Antibody Fv design against a DUF1811 family protein

This site on a DUF1811 family protein from Thermoactinomycetaceae mixes exposed nonpolar side chains with lysines and glutamates. A binder has to cover the greasy surface without stranding charges away from water or a partner. All structures and binding outcomes here come from computation, not experiment.

Target sequence: MQRFSQMSKDALEMENERLNREKQKAKDQGLDTQLAILEQKINLARSYLIDPATVQTACWYQVEGKNIPFYVEYLNGVMAWGNWEHSGEKAAVPLALLEKPVSRRSVK

Starting Fv: VH: QVQLQQSGPRLVRPSQTLSLTCAISGDSIKKNRNAWSWIRQSPSRGLEWLGRTWYYAEWMNDYAVSVKSRITVNPDTSRNQFTLQLNSVTPEDTALYYCARSKSRSEYVAPAYFHYWGQGTLVTVSS VL: QSALTQPASVSGSPGQSITISCTGTSSDIGRYDDVNWYQQHPDKAPKVLLYEDSKRPSGVSSRFSGSKSGNTASLTISGLQAEDQADYHCSSFDSKGQIVFGGGTKLTVL

Backbone model:
């Protein structure tokens, strides 16, 4: 199979549709390990479809499937690099998991 | 115990391609959260990270800006090894070359440090 | 010039404490807990002493400690011993996520 990084946009969209069908089958069959592998593949394929110019750096983002925001410092390939809220650890998330920017002017 | 064993030629002519291999024992190259790097050392530039490969749904690469146009790091899962290919070498590429492993502590956390190193290969670029 | 600046050499006597600095010149090392320290004896590969600014791997003596203030990280070696004579390297990420090393510090034990 061709790498996602080498696929055209149309090929990536077709492969992503195929992977989502496989994910639904794995979910229906309770195949947790296979589901996790397919989710990782889907996240990577979706990230190659994202225009990096649409991602704001120096900005907090909501992240799909997470209940804490992620600060995007810089982008490298299809990964956003930065840190989770309240963490001093450098981390990276696939671009496709970045949802909406959030404000950090908290009234907590 | 994880061991990294290097092999490859020690003399390369200018304009040719430098190729080195790092064979891994005691761990799998595809194992989750491992990253595999090439690092070189010279008196003039000290330690210099060149690039890495790791597996996330597919094999990913990240290369140092200084060599990005000339470098390829390739995994070989079937032989449990990875290679360095550096094209169009000059005498400035003369260095002691190391392979190394880093490992992230959890999903989405960056690899923390290089805790396993190969033995080093001194490569001289000279006619 | 490297993105991390270290002194070229330091020296100390057995039993003393010494400190080796690592200052970001094009790296903001104050932002993350991502400074690592390596010890390198002659003709040997580097060995990690500290990671994530101050954490010690199993088997590394508590005589080695790390700290960071602003854009300067420090490796402190207490109770200096003859076998501590080596080169010491810091590393971190630069502002573009590239892995970078300091220029290295030669420690001489007198």
């Amino acid at each position: 199979m061709q790498r996602f990084s080498q696929m055209s946009k149309d090929a990536l969209e077709m492969e992503n549709e195929r992977l989502n069908r496989e994910k639904q089958k794995a979910k229906d069959q309770g195949l947790d390990t296979q589901l996790a592998i397919l989710e990782q593949k889907i996240n990577l394929a979706r990230s190659y479809l994202i225009d990096p110019a649409t991602v704001q750096t120096a900005c907090w983002y909501q992240v799909e499937g997470k209940n804490i925001p992620f600060y995007v410092e810089y982008l490298n390939g299809v990964m956003a690099w930065g840190n989770w809220e309240h963490s001093g650890e450098k981390a990276a998330v696939p671009l496709a998991l970045l949802e909406k920017p959030v404000s950090r002017r908290s009234v907590k | 115990q994880v061991q990294l064993q290097q092999s490859g030629p020690r003399l390369v002519r200018p304009s040719q391609t430098l190729s080195l291999t790092c064979a891994i024992s005691g761990d799998s190259i595809k194992k989750n959260r491992n990253a595999w790097s090439w690092i070189r050392q010279s008196p003039s530039r000290g330690l210099e990270w060149l690039g890495r490969t790791w597996y996330y749904a597919e094999w990913m690469n990240d290369y140092a800006v200084s060599v990005k146009s000339r470098i390829t790091v390739n995994p070989d899962t079937s032989r449990n090894q990875f290679t360095l290919q550096l094209n169009s070498v000059t005498p400035e590429d003369t260095a002691l070359y190391y392979c190394a492993r880093s490992k992230s502590r959890s999903e989405y956390v960056a690899p923390a440090y290089f805790h396993y190193w190969g033995q080093g290969t001194l490569v001289t670029v000279s006619s | 010039q490297s993105a991390l600046t270290q002194p070229a050499s330091v020296s100390g006597s057995p039993g003393q404490s010494i400190t080796i600095s690592c200052t970001g010149t094009s790296s903001d090392i104050g932002r993350y807990d991502d400074v690592n320290w390596y010890q390198q004896h002659p003709d040997k590969a580097p060995k990690v002493l500290l990671y994530e600014d101050s954490k010690r791997p199993s088997g590394v003596s508590s005589r080695f400690s790390g700290s960071k203030s602003g854009n300067t990280a420090s490796l402190t070696i207490s109770g200096l011993q003859a076998e501590d004579q080596a080169d010491y390297h810091c590393s971190s990420f630069d502002s573009k996520g590239q892995i970078v090393f300091g220029g290295g510090t030669k420690l001489t034990v007198l």

Numbering is sequential along each chain rather than by an antibody scheme. Binder residues carry VH or VL, and unprefixed residues belong to the target. Each trial modifies the running best, initially the starting Fv.

1. If VH A110V is tested, it should come out about level with the running best. The CDR-H3 alanine rests against Trp81, whereas valine finds no lasting partner. Elsewhere, VL Arg31 gains a backbone hydrogen bond to Lys108, possibly offsetting the loss. The mutation is not kept.

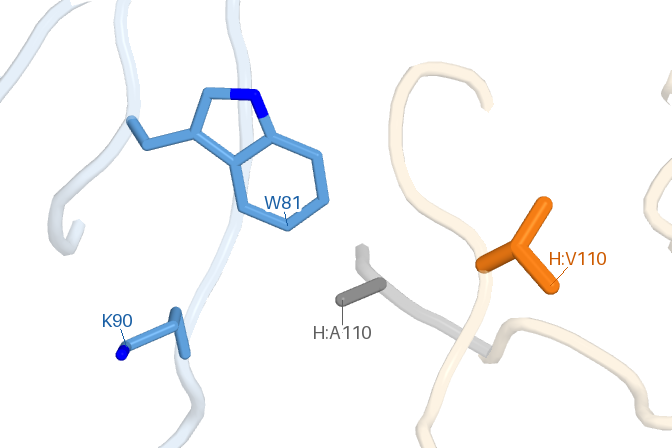
VH A110V near Trp81 and Lys90, with the old side chain gray, the new one orange and target residues blue. These views use one predicted model apiece and draw its polar contacts as dashes; the text follows the consensus of the predictions, so the two can differ.

2. Under VH Y56R, the interface is predicted to become far weaker. The CDR-H2 tyrosine lies against Gln40, Leu44 and Pro94, a largely nonpolar patch that probably suits a ring better than a charge. The arginine variant cannot be placed reliably and is dropped.

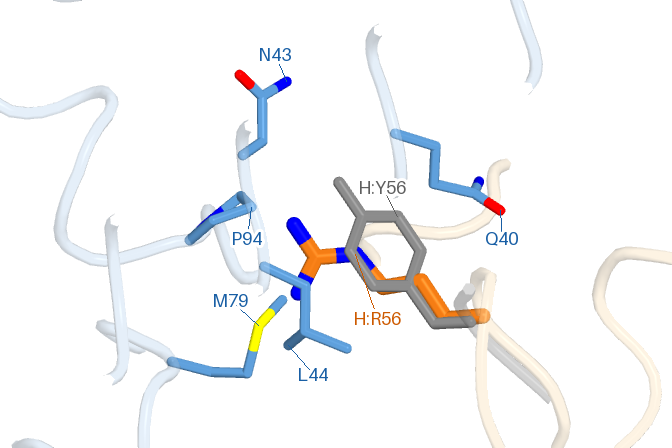
VH Y56R laid onto the earlier pose, with Gln40, Leu44 and Pro94.

3. By the model's reckoning, the VH Y56V variant is a weaker binder than the running best. Valine only grazes Gln40 and Leu44 and misses Pro94, while neighbouring VH Ala57 loses Leu44. Nonpolar character without tyrosine's reach seems insufficient, and tyrosine stays.

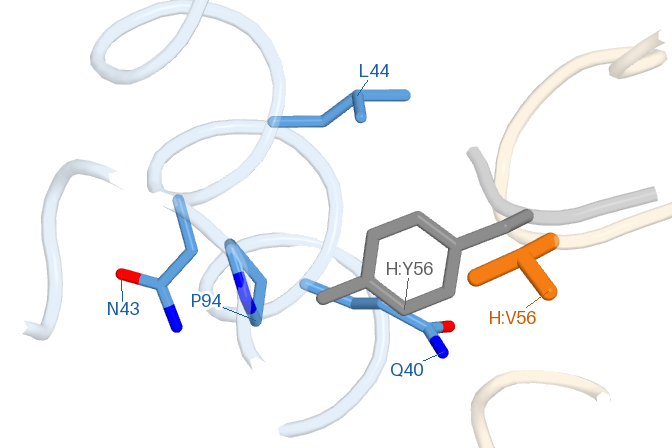
VH Y56V with Gln40, Leu44 and Pro94.

4. If VH V109Y and VH A110G are tested together, they should roughly match the running best. Tyrosine packs against Trp81 where valine only brushed Ala91, but glycine gives up most of alanine's contact with Trp81. One CDR-H3 position appears to take over from the other, and neither mutation is retained.

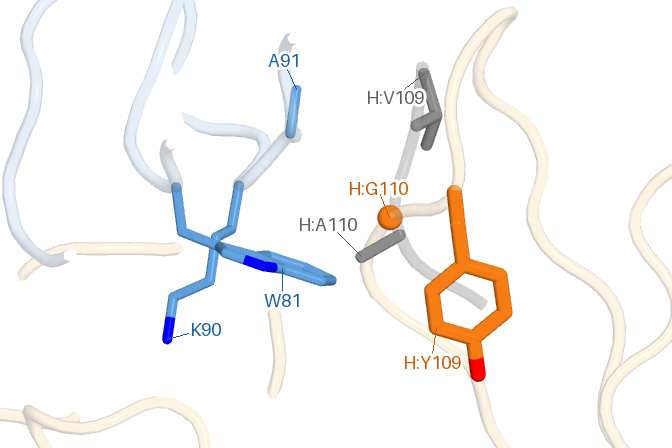
VH V109Y and VH A110G near Trp81, Lys90 and Ala91, with the old binder laid onto the new pose.

5. Under VH A57N, the modelled interface becomes much weaker. Alanine sits against the helical residues Gln40, Lys41 and Leu44, with a backbone hydrogen bond to Gln40. Asparagine may be too large or polar there, although no dependable pose shows this. Alanine stays.

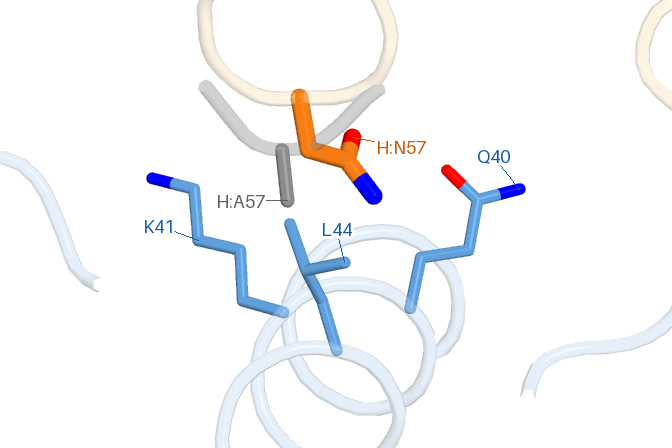
VH A57N with Gln40, Lys41 and Leu44.

6. By the model's reckoning, VH E58L with VL Y32K binds far more weakly than the running best. The CDR-H2 glutamate hydrogen-bonds to the backbone of Phe4 and Ser5, while the CDR-L1 tyrosine bonds to Glu73 and packs against Gly82, Asn83 and Lys90. The variant's placement is uncertain, and this trial cannot apportion the loss. Both mutations are discarded.

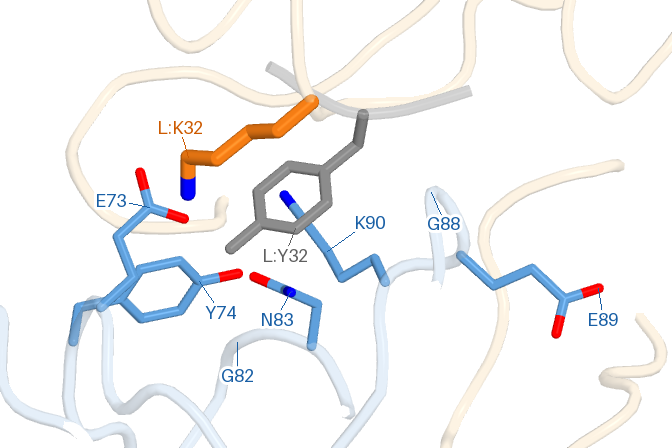
VL Y32K laid onto the earlier pose, with Glu73, Asn83 and Lys90.

7. If VL F93Y is tested, it should finish about even with the running best. The CDR-L3 ring keeps its contact with Lys90 and also reaches Trp81. The extra contact brings no evident benefit, so phenylalanine remains.

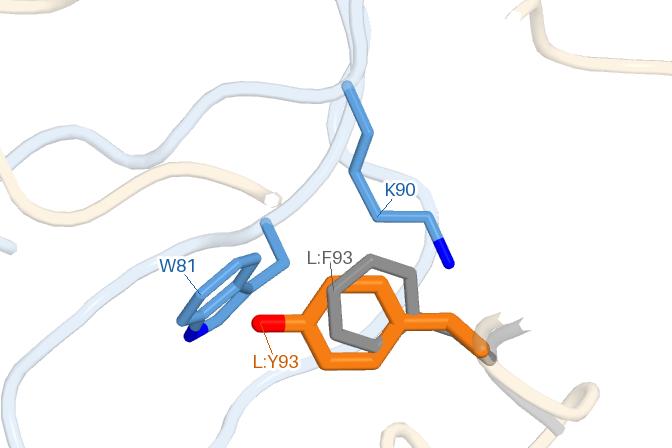
VL F93Y with Trp81 and Lys90.

8. Under VH Y56N, the interface is expected to weaken sharply. No trustworthy pose emerges, but a short polar amide presumably cannot span Gln40, Leu44 and Pro94 as the ring does. The running best is unchanged.

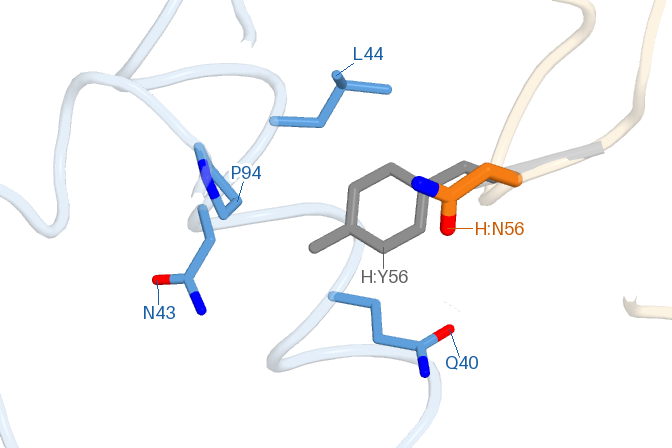
VH Y56N with Gln40, Leu44 and Pro94.

9. By the model's reckoning, the VH E58W variant is a much weaker binder than the running best. Its contacts are unresolved, but tryptophan is bulky and cannot accept the hydrogen bonds that glutamate likely takes from the backbone of Phe4 and Ser5. Glutamate stays.

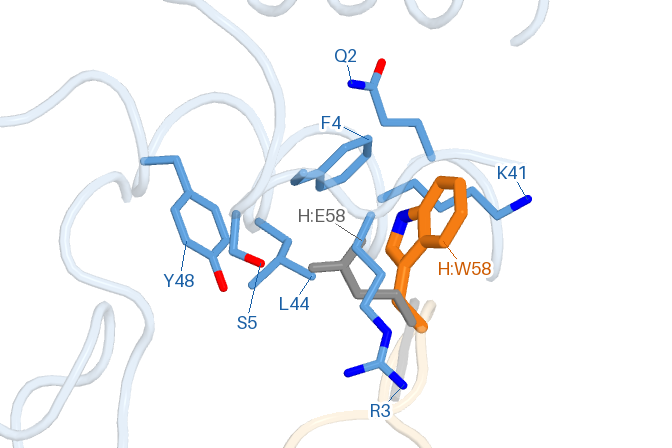
VH E58W with Phe4, Ser5, Leu44 and Tyr48.

10. If VL D94A is tested, it should come out ahead of the running best. The CDR-L3 aspartate has no stable target contact, whereas alanine makes backbone hydrogen bonds to Tyr74 and Lys90. Adjacent VL Phe93 gains packing on Trp81 and a backbone bond to Lys90, and VH Glu58 gains a bond to Tyr48. Removing the charge may let the loop settle closer. This variant becomes the running best.

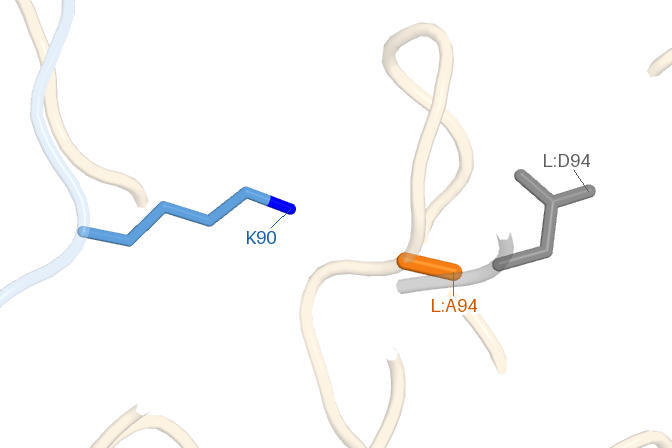
VL D94A with Lys90.

11. Under VH E58L, the computed interface becomes weaker. Leucine still touches Phe4 but loses the hydrogen bonds to that residue's backbone and to Tyr48. VH Tyr56 also loses Pro94, and VH Ala57 and VH Met60 lose Leu44, suggesting that glutamate positions the whole loop. The setback is milder than in trial 6, which hints that VL Y32K contributes there, though the backgrounds differ. Leucine is not kept.

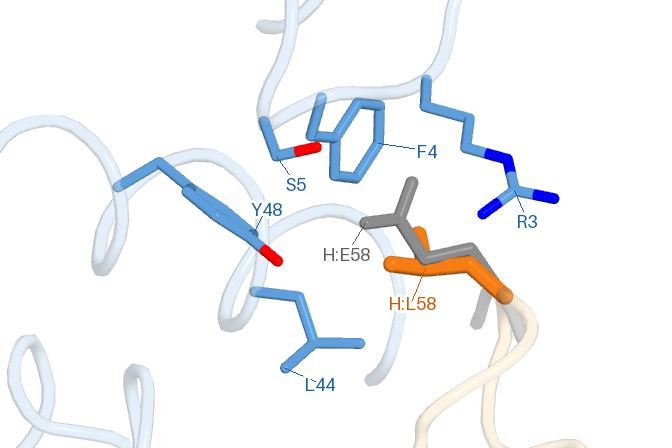
VH E58L with Arg3, Phe4, Leu44 and Tyr48.

12. By the model's reckoning, VL D34Q with VL K96G is a stronger binder than the running best. In CDR-L1, an aspartate that by now scarcely meets Lys90 gives way to a glutamine that bonds to the Lys90 backbone and packs against Glu89. In CDR-L3, glycine gives up lysine's packing on Tyr74. Elsewhere, VH Trp54 gains Met79 and Trp81, and VL Arg31 trades some packing for a salt bridge with Glu73. A neutral amide may sit better beside Glu89, but neither mutation is tried alone. Both carry forward.

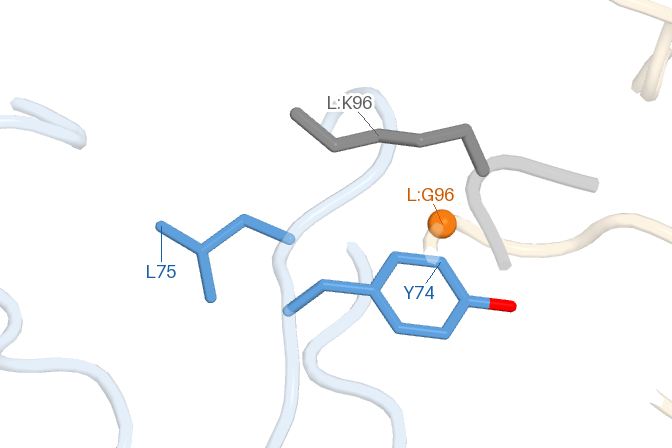
VL K96G with Tyr74 and Leu75.

13. If VH Y56D and VL R31L are tested together, they should fall far behind the running best. Aspartate holds none of the tyrosine's contacts, and leucine forfeits arginine's salt bridge with Glu73 and hydrogen bonds to Asn83 and Lys108. Given the earlier results at VH Tyr56, that replacement could suffice, leaving the arginine's worth uncertain. Neither is adopted.

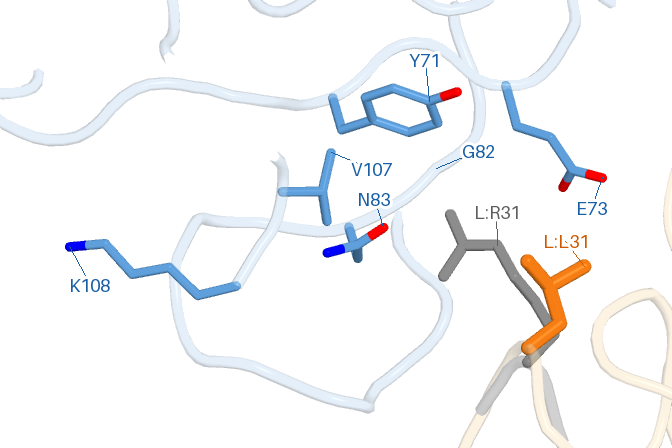
VL R31L with Glu73, Asn83 and Lys108.

14. Under VH Y108F and VH V109A, the interface is predicted to become stronger. Phenylalanine preserves tyrosine's backbone bond with Ala92 and its packing on Ala92 and Pro94, and adds Lys66 and Leu97. Alanine only skims Glu89, where valine packed. The less polar ring may fit this patch better, or its smaller neighbour may give CDR-H3 room. The pair enters the running best.

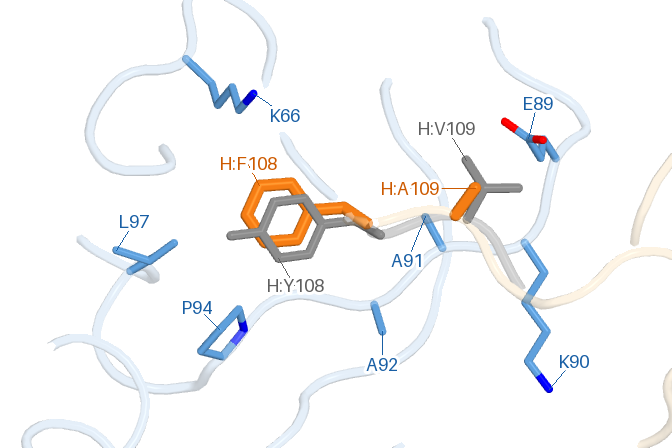
VH Y108F and VH V109A with Lys66, Glu89, Ala92, Pro94 and Leu97.

15. By the model's reckoning, VH F108A with VL Y32T is a weaker binder than the running best. Alanine retains only the backbone bond with Ala92. Threonine loses the bond to Glu73 and most packing on the target's loops, and the VH Arg105 salt bridge with Glu89 also goes. Losing either ring could explain the decline, and both are retained.

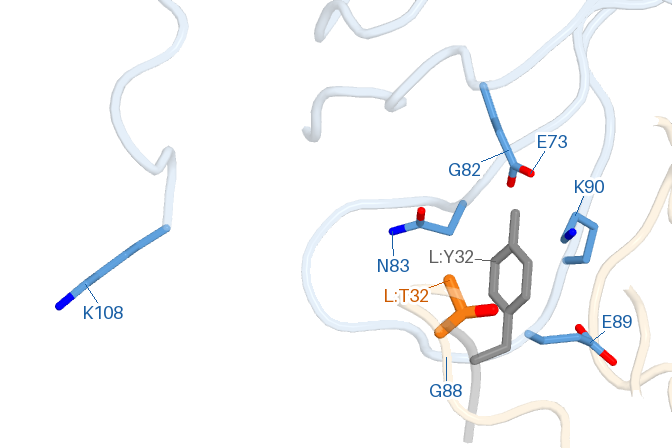
VL Y32T with Glu73, Gly82, Gly88, Glu89 and Lys90.

The overall best is the design from trial 14, carrying VH Y108F, VH V109A, VL D34Q, VL D94A and VL K96G. It is predicted to bind far better than the start, with a confidently modelled interface.

Final Fv: VH: QVQLQQSGPRLVRPSQTLSLTCAISGDSIKKNRNAWSWIRQSPSRGLEWLGRTWYYAEWMNDYAVSVKSRITVNPDTSRNQFTLQLNSVTPEDTALYYCARSKSRSEFAAPAYFHYWGQGTLVTVSS VL: QSALTQPASVSGSPGQSITISCTGTSSDIGRYDQVNWYQQHPDKAPKVLLYEDSKRPSGVSSRFSGSKSGNTASLTISGLQAEDQADYHCSSFASGGQIVFGGGTKLTVL

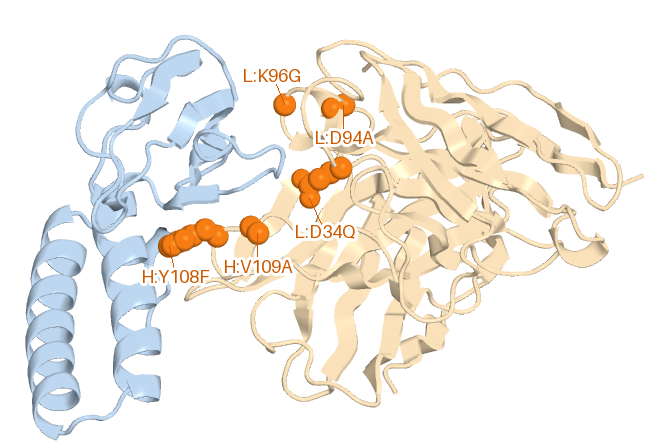
The final complex, with the target pale blue, the binder pale orange and side chains that differ from the start as orange spheres.

The predictions favor a CDR-H2 fitted around Leu44: tyrosine at VH 56 reaching across to Pro94, a small alanine at VH 57, and glutamate at VH 58 bonding to Tyr48 and the Phe4 backbone. Every replacement tried there lowers predicted binding, so avoid short or charged side chains at VH 56, asparagine at VH 57 and hydrophobic ones at VH 58.

Around Glu89 and Lys90, the predictions favor backbone hydrogen bonding and neutral residues over poorly engaged aspartates, most clearly alanine at VL 94. With support only from paired mutations, they also favor glutamine at VL 34 with glycine at VL 96, phenylalanine at VH 108 beside alanine at VH 109, and keeping VL Arg31 and VL Tyr32 as partners for Glu73. Simply adding aromatic contact with Trp81 brings no predicted gain.